Substitutions in an antibody Fv modelled against a Sphingomonas head-tail adaptor protein

The starting design was an antibody Fv that sat against strands and loops of the Sphingomonas head-tail adaptor protein, mainly through its heavy chain. All structures and outcomes here come from computation, and no affinity was measured. Residues are numbered sequentially along each chain, without an antibody numbering scheme.

Target: MSAEFAGALTQRVAILRRSADRDDLGGAAGDWSVVAGAWAALEPITAAAWGEGDLPTATPRWRAVLRVGADVAPGDRLQWRLLLLTVRTVGTDPAWPDRIALTLEEDR

Starting design: VH: EVKLVESGGGLVQPGGSRKLSCAASGFTLSDYSFAWVRQAPGKGPEWVAFILNRANLKYYADTVTGRFTISRENAKNTLYLEMSSLRSEDTAMYYCARADHDRYGIFWYQYWGQGTSVTVSS VL: DVVMTQTPLSLPVSLGDQASISCRSSQSLVDSDSKLLLHWYLQKPGQSPKLLIYKLSNRASGVPDRFSGSGSGTDFTLKISRVEAEDLGVYFCSQEDLVKTTFGGGTKLEIK

Structure prediction before any mutation:
Amino acid sequence: MSAEFAGALTQRVAILRRSADRDDLGGAAGDWSVVAGAWAALEPITAAAWGEGDLPTATPRWRAVLRVGADVAPGDRLQWRLLLLTVRTVGTDPAWPDRIALTLEEDR
Amino acid sequence: EVKLVESGGGLVQPGGSRKLSCAASGFTLSDYSFAWVRQAPGKGPEWVAFILNRANLKYYADTVTGRFTISRENAKNTLYLEMSSLRSEDTAMYYCARADHDRYGIFWYQYWGQGTSVTVSS
Amino acid sequence: DVVMTQTPLSLPVSLGDQASISCRSSQSLVDSDSKLLLHWYLQKPGQSPKLLIYKLSNRASGVPDRFSGSGSGTDFTLKISRVEAEDLGVYFCSQEDLVKTTFGGGTKLEIK
Repeated sequence: MSAEFAGALTQRVAILRRSADRDDLGGAAGDWSVVAGAWAALEPITAAAWGEGDLPTATPRWRAVLRVGADVAPGDRLQWRLLLLTVRTVGTDPAWPDRIALTLEEDR
Repeated sequence: EVKLVESGGGLVQPGGSRKLSCAASGFTLSDYSFAWVRQAPGKGPEWVAFILNRANLKYYADTVTGRFTISRENAKNTLYLEMSSLRSEDTAMYYCARADHDRYGIFWYQYWGQGTSVTVSS
Repeated sequence: DVVMTQTPLSLPVSLGDQASISCRSSQSLVDSDSKLLLHWYLQKPGQSPKLLIYKLSNRASGVPDRFSGSGSGTDFTLKISRVEAEDLGVYFCSQEDLVKTTFGGGTKLEIK
């Protein structure tokens, strides 16, 4: 993924959240549903940037930037094209108050 | 050899129901995402429904929302389209298509079945 | 909603001619990767569509090198450098918005 990708909010994503519903046995069985659409910048990151060291089979990871105020939380998923990316962290940087940064793990 | 074979079409009256099947062979159905795409006589293809291989997410064209249901039965390696409240404008050849994608999630329809015809006429 | 407009609707050619088929998207594509959402399919008489070119310019397996795709922005072109009899059929472009695929209305290539 090119560096231009990280600098622009040009990618359409859907923010997905699992409902709080439980199955008949009390387990987590809620369906995923679209909470909102958003524009994002996405770039892949290495396992080393993720802080897990160099693992050849590590799950692919991504960084996304969205506008501040997007309704997204850890445990949500971003759908980008045919990929599902689980939100691991949601962060802000006082130097860029108009945006939020997400770390994402690609579902394999 | 990758194969997709649709069945279940035919003549049906307005307001009726039909369940289409797409039997997959040469690959494991649950590894891929799929669409149903229809084509009315003399027209271009029209996307109808999509099922994502993960999270069982299902999407529908506005023209069929609430009337059609896409599903799959992994044990039988078979994709389905349940159609209800059928209208004359649903008359078309119905194809199932396997969506293949690259590492960035860009996808295209790599394999198509031969289609099954649905005619809605009184 | 995205509309894909193809021109011409019908393209009669002689064998050996170059053919050029145009596809235009109604939606302005704002990023450099969105042109890779454009694909081409060929539907021969009595058959289902088959993938011809994916991600703007990549030929599907078995597609000869006389086929090429190009374009940017909203304007895309499929070229056939030397038309052969097996190239007869209807050509469709497509583009995706999330999982929604929009197809063009088609261009019928006819040998004369």

Heavy Phe50, Leu52, His101 and Phe107 gathered around Leu82 in a target loop, while heavy Tyr104 and Gly105 made backbone hydrogen bonds to target Arg81 and Leu82. Heavy CDR2 also covered target Leu16, Trp32 and Leu84 and hydrogen-bonded to Gln79. The light chain met the target strand carrying Thr10, Gln11 and Arg12.

The first candidate had alanine in place of light Leu37, a CDR1 residue that grazed target Arg81. The substitution was predicted to be highly damaging and was dropped. The variant could not be placed on the target with confidence. So faint a contact hardly explains this, although the leucine may support neighbouring loops.

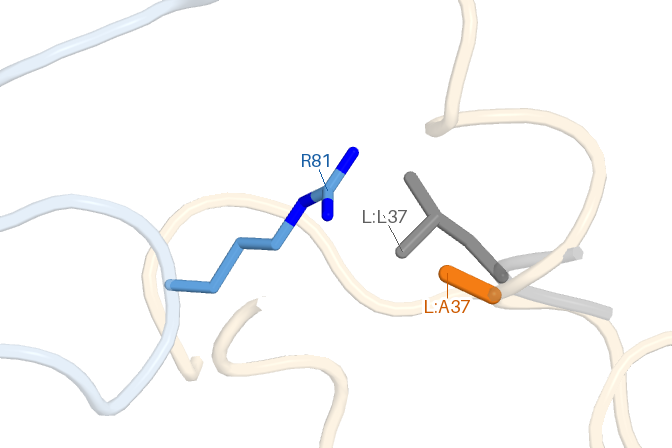
Alanine in place of light Leu37 near target Arg81, overlaid on the earlier pose, with the old side chain gray, the new one orange and target residues blue. Each close-up shows one of several predicted models, with close polar atoms joined by dashes; the description keeps to bonds found in a majority of the models.

Asparagine was tried in place of heavy Ser33, which lay in CDR1 at the fringe of target Leu82. Predicted affinity was essentially unchanged, and serine stayed. The asparagine was just as marginal, as might be expected of a polar group beside a leucine.

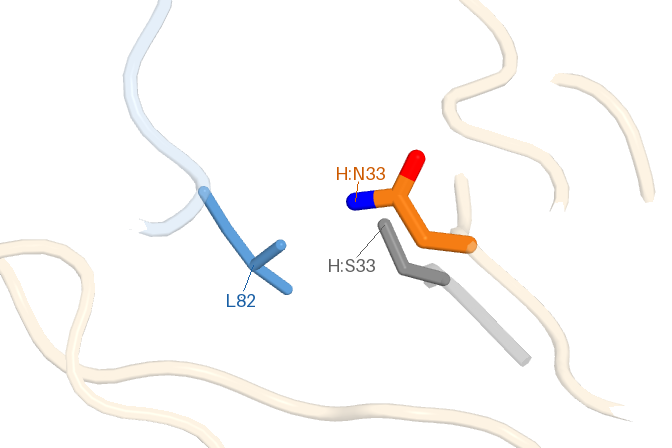
Asparagine in place of heavy Ser33, with target Leu82.

Another candidate carried arginine in place of heavy Tyr104, the CDR3 residue that leaned on target Trp62 and Trp80 and bonded to Arg81 through its backbone. It was predicted to be tolerated but was not adopted. Arginine lost Trp62 and brought a like charge near Arg81, yet kept Trp80 and the backbone bond, which may matter more.

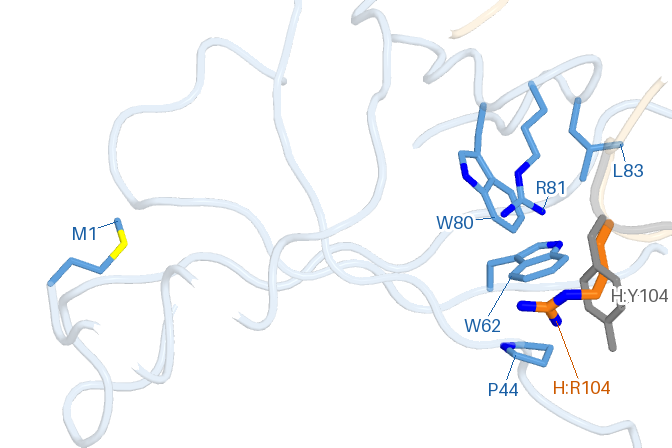
Arginine in place of heavy Tyr104, with target residues including Trp62, Trp80 and Arg81.

Heavy Gly105 in CDR3 shared a main-chain hydrogen bond with target Leu82. With arginine in its place, the candidate matched the starting design in silico and was set aside. The bond disappeared, as did contacts with target Trp32, Trp62 and Trp80 elsewhere. New packing of the arginine against target Arg81, Leu82 and Leu83 may have compensated.

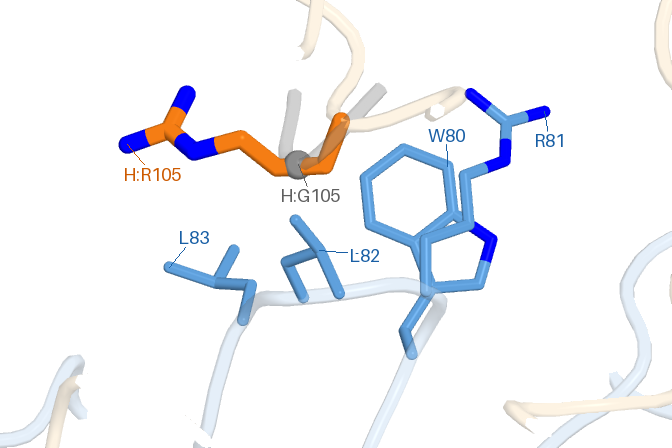
Arginine in place of heavy Gly105, with target Trp80, Arg81, Leu82 and Leu83.

Tyrosine in place of light Asp97 altered a CDR3 residue that formed a salt bridge with target Arg12. Predicted affinity held steady, and aspartate was retained. The tyrosine only brushed target Arg12 and Trp39, suggesting that the salt bridge contributed little.

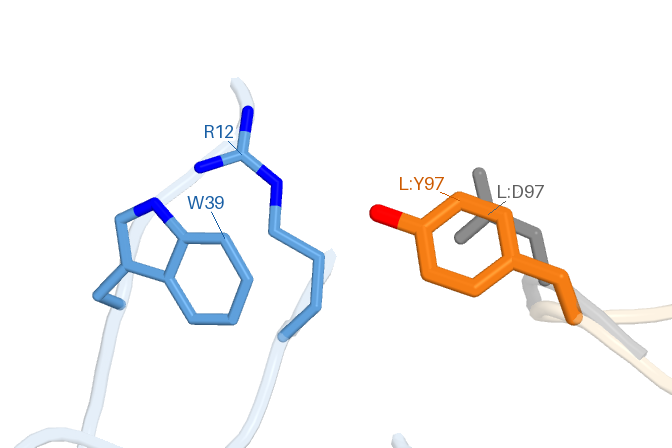
Tyrosine in place of light Asp97, with target Arg12 and Trp39.

Lysine was introduced in place of heavy His101, which rested on target Leu82 from CDR3. Predicted affinity increased, and this candidate became the best design so far and the basis for what followed. Lysine also lay against Leu82, while heavy Tyr104 lost touch with target Trp80. Its flexible hydrocarbon stem may fit the leucine better than a ring, but the contacts do not establish a cause.

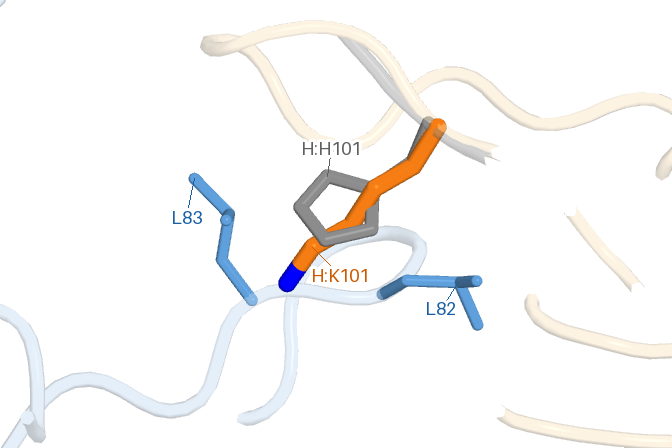
Lysine in place of heavy His101, with target Leu82 and Leu83.

The next candidate had arginine in place of heavy Leu57, the CDR2 residue covering target Leu16, Trp32 and Leu84. It underperformed the best design so far in silico and was discarded. Arginine kept only Leu16, and elsewhere some packing on target Gln79 and the salt bridge to Arg12 were lost. A charged group probably suits this hydrophobic patch poorly.

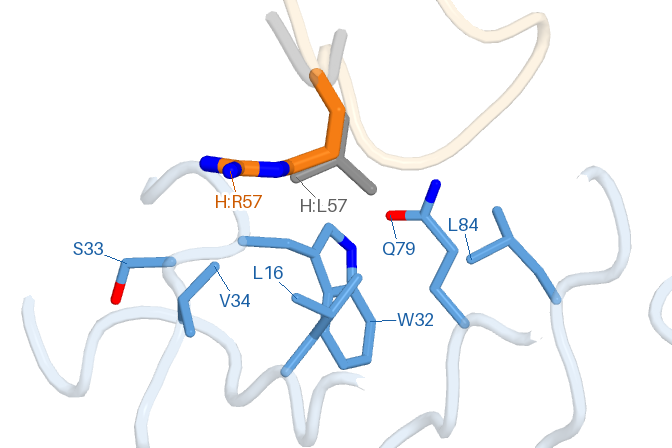
Arginine in place of heavy Leu57, with target residues including Leu16, Trp32 and Leu84.

Heavy Ala99 in CDR3 scarcely reached target Leu82. Lysine in its place was predicted to be neutral and was not kept. The longer side chain did pack on Leu82, as did heavy Ser33, but heavy Leu52 left target Gln79. Extra contact with an already well-covered leucine apparently added little.

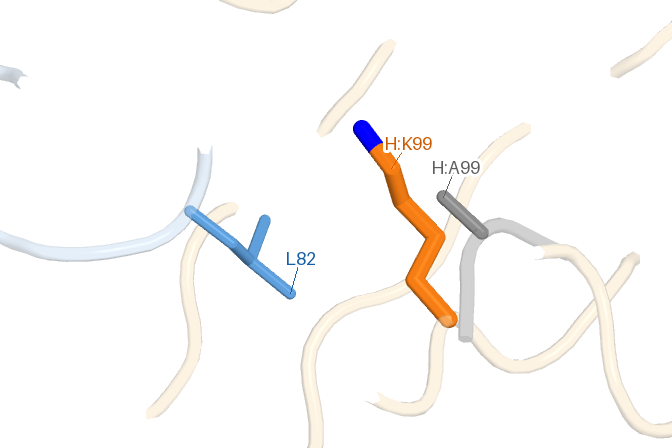
Lysine in place of heavy Ala99, with target Leu82.

Leucine was then tried in place of heavy Gly105, the main-chain partner of target Leu82. This was predicted to destabilize the complex severely, so glycine stayed. Like arginine earlier, leucine lost the hydrogen bond and packed on target Arg81, Leu82 and Leu83, so these changes alone cannot explain the result. A branched side chain may be harder to accommodate here than a slender, flexible one.

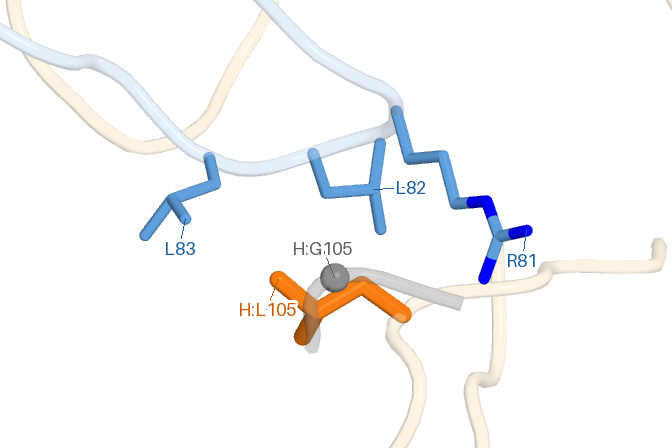
Leucine in place of heavy Gly105, with target Arg81, Leu82 and Leu83.

Glutamate in place of heavy Tyr104 changed a residue that now touched target Trp62 and bonded to Arg81 through its backbone. Predicted affinity barely moved, and tyrosine remained. Glutamate preserved the bond and exchanged Trp62 for a salt bridge with Arg81. Since neither charge had made a difference, the backbone seemed to be the important part.

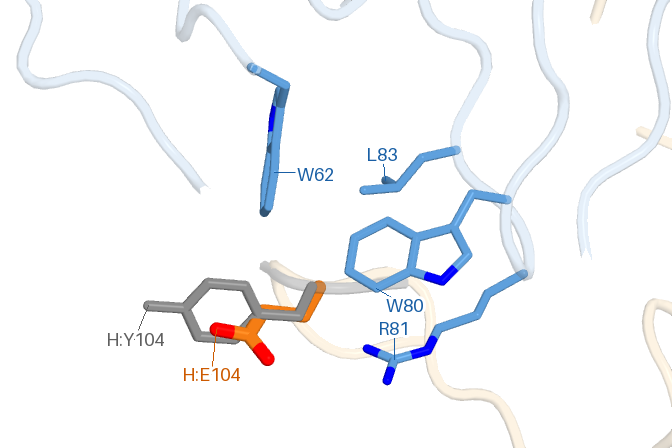
Glutamate in place of heavy Tyr104, with target Trp62, Trp80, Arg81 and Leu83.

Heavy Ile106 lay against target Arg81 from CDR3. Phenylalanine in its place was predicted to be tolerated, without earning adoption. The ring made the same contact, suggesting that either hydrophobic shape can lie along the arginine.

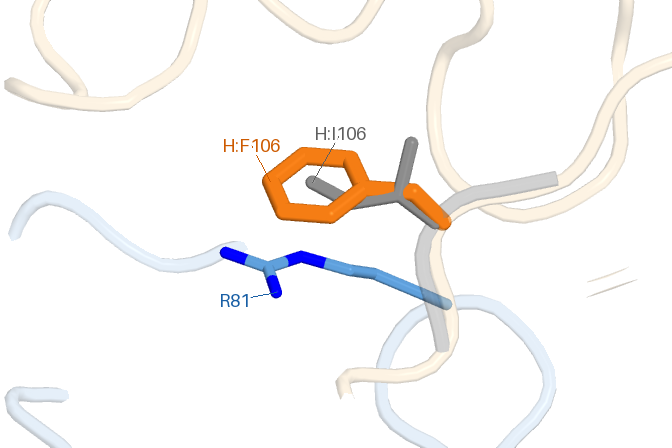
Phenylalanine in place of heavy Ile106, with target Arg81.

Serine was placed at heavy Arg103, a CDR3 residue in glancing contact with target Leu83. Predicted affinity decreased, and arginine was kept. Serine was equally peripheral, while heavy Leu52 lost target Gln79 and heavy Arg54 gained packing on Asp107. These shifts offer no clear explanation, though the arginine's charge or reach may have been useful.

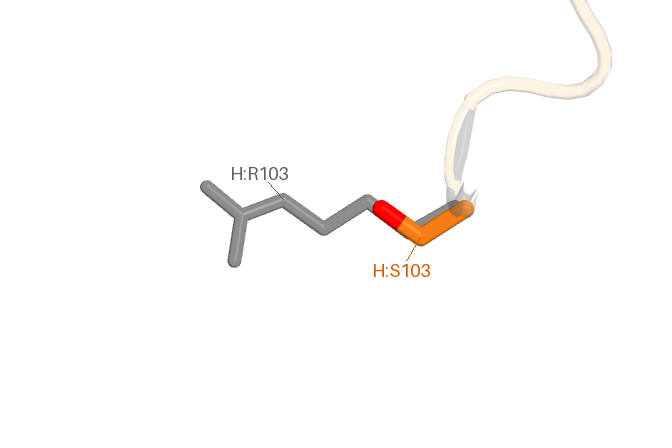
Serine in place of heavy Arg103, with no target residue near enough to be drawn.

A further candidate had tryptophan in place of heavy Tyr104, the neighbour of target Trp62 and Arg81. It performed on a par with the best design so far in silico and was not pursued. The larger ring lost Trp62, but the backbone bond to Arg81 survived again, consistent with a position indifferent to its side chain.

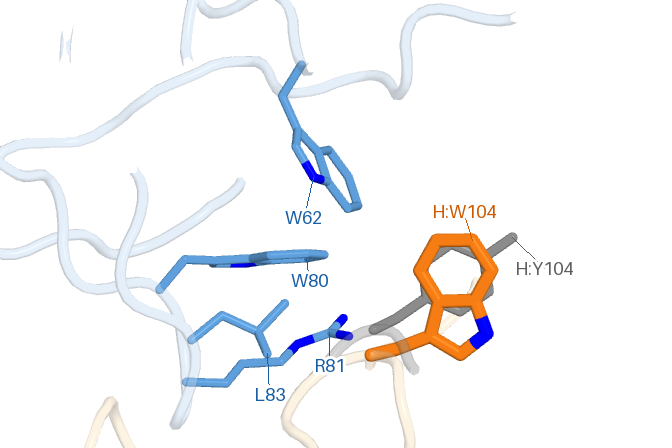
Tryptophan in place of heavy Tyr104, with target Trp62, Trp80, Arg81 and Leu83.

Methionine was tested in place of heavy Leu57, over target Leu16, Trp32 and Leu84. The substitution was predicted to be tolerated, and leucine was retained. Methionine gave up Leu84 but held Leu16 and Trp32. Unlike arginine, it kept the position nonpolar, which was probably enough.

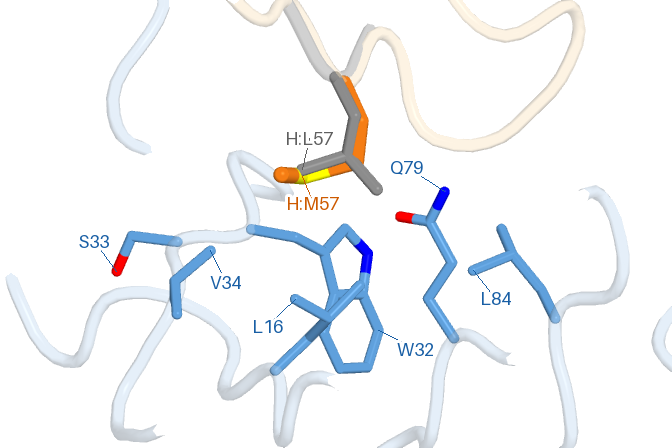
Methionine in place of heavy Leu57, with target residues including Leu16, Trp32 and Leu84.

Light Leu98 in CDR3 packed against target Gln79. With asparagine in its place, predicted affinity stayed level and the candidate was set aside. The amide hydrogen-bonded to Gln79, but heavy Leu52 and Tyr59 stopped packing on that residue, so gain and loss may have cancelled.

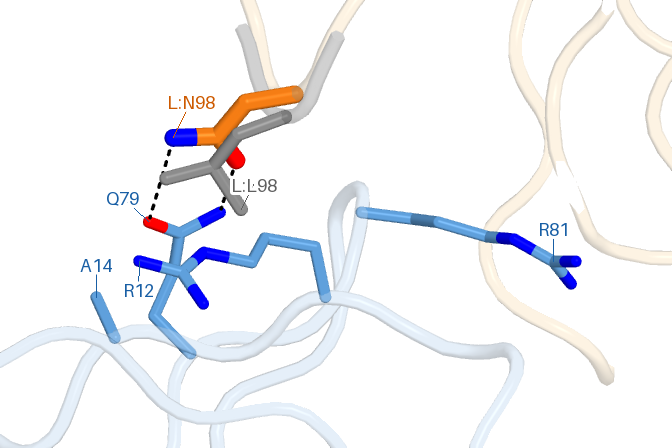
Asparagine in place of light Leu98, with target Arg12, Ala14, Gln79 and Arg81.

Tryptophan was tried in place of heavy Tyr59, a CDR2 residue that rested on target Val34 and Gln79 and hydrogen-bonded to the latter. It was predicted to be very damaging and was rejected. Tryptophan still touched Gln79 but lost the bond and Val34, while heavy Leu52 and light Leu98 also parted from Gln79. The bulkier ring, lacking a hydroxyl, probably disrupted this closely fitted cluster.

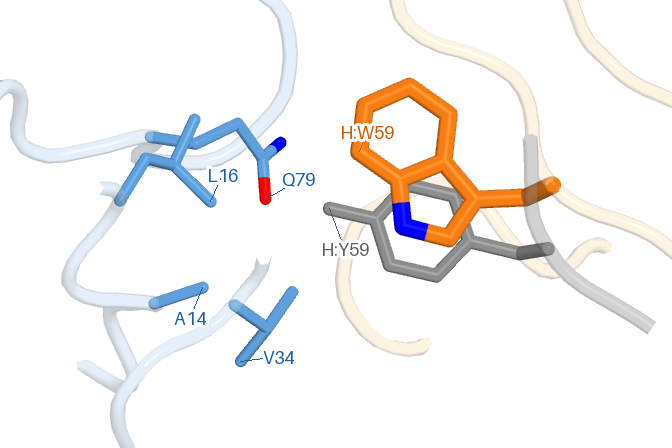
Tryptophan in place of heavy Tyr59, with target Ala14, Leu16, Val34 and Gln79.

Isoleucine was introduced in place of heavy Ala55, which touched target Trp32 from CDR2. It was predicted to stabilize the complex and was carried forward. Isoleucine kept Trp32 and also reached Leu84, although heavy Arg54 stopped packing on target Arg108. The larger nonpolar side chain probably covered the hydrophobic patch more fully.

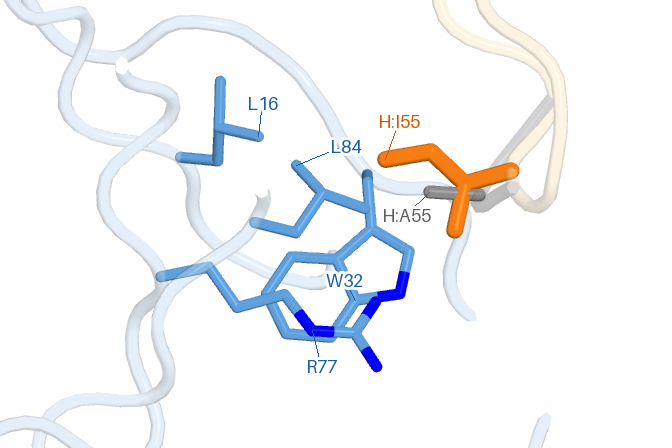
Isoleucine in place of heavy Ala55, with target Leu16, Trp32, Arg77 and Leu84.

The best design overall thus had lysine in place of heavy His101 and isoleucine in place of heavy Ala55. It outperformed the starting design in silico, with a moderately confident interface. In this model heavy Arg103 formed a salt bridge with target Glu106, a possible reason why serine had fared worse there.

Final design: VH: EVKLVESGGGLVQPGGSRKLSCAASGFTLSDYSFAWVRQAPGKGPEWVAFILNRINLKYYADTVTGRFTISRENAKNTLYLEMSSLRSEDTAMYYCARADKDRYGIFWYQYWGQGTSVTVSS VL: DVVMTQTPLSLPVSLGDQASISCRSSQSLVDSDSKLLLHWYLQKPGQSPKLLIYKLSNRASGVPDRFSGSGSGTDFTLKISRVEAEDLGVYFCSQEDLVKTTFGGGTKLEIK

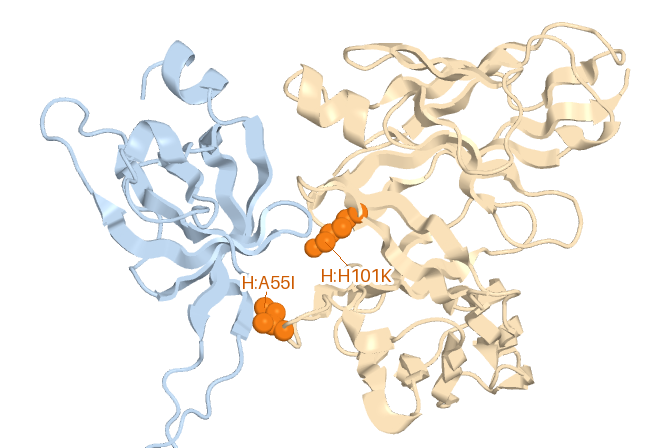
The final complex, with the target pale blue, the binder pale orange and the side chains that differ from the start as orange spheres.

The predictions favor a binder that surrounds target Leu82, here with heavy Phe50, Lys101 and Phe107, and grips the Arg81 and Leu82 loop through the backbone of heavy positions 104 and 105. They favor nonpolar side chains over target Leu16, Trp32 and Leu84, with isoleucine at heavy 55 and leucine or methionine at heavy 57. Tyrosine at heavy 59, bonded to target Gln79, appears worth keeping, as do heavy Arg103 and light Leu37. Heavy 104 accepted varied side chains, and pairing charges with target Arg12 or Arg81 offered no clear predicted advantage. The changes to avoid are arginine at heavy 57, tryptophan at heavy 59, leucine at heavy 105, and shortening heavy 103 or light 37.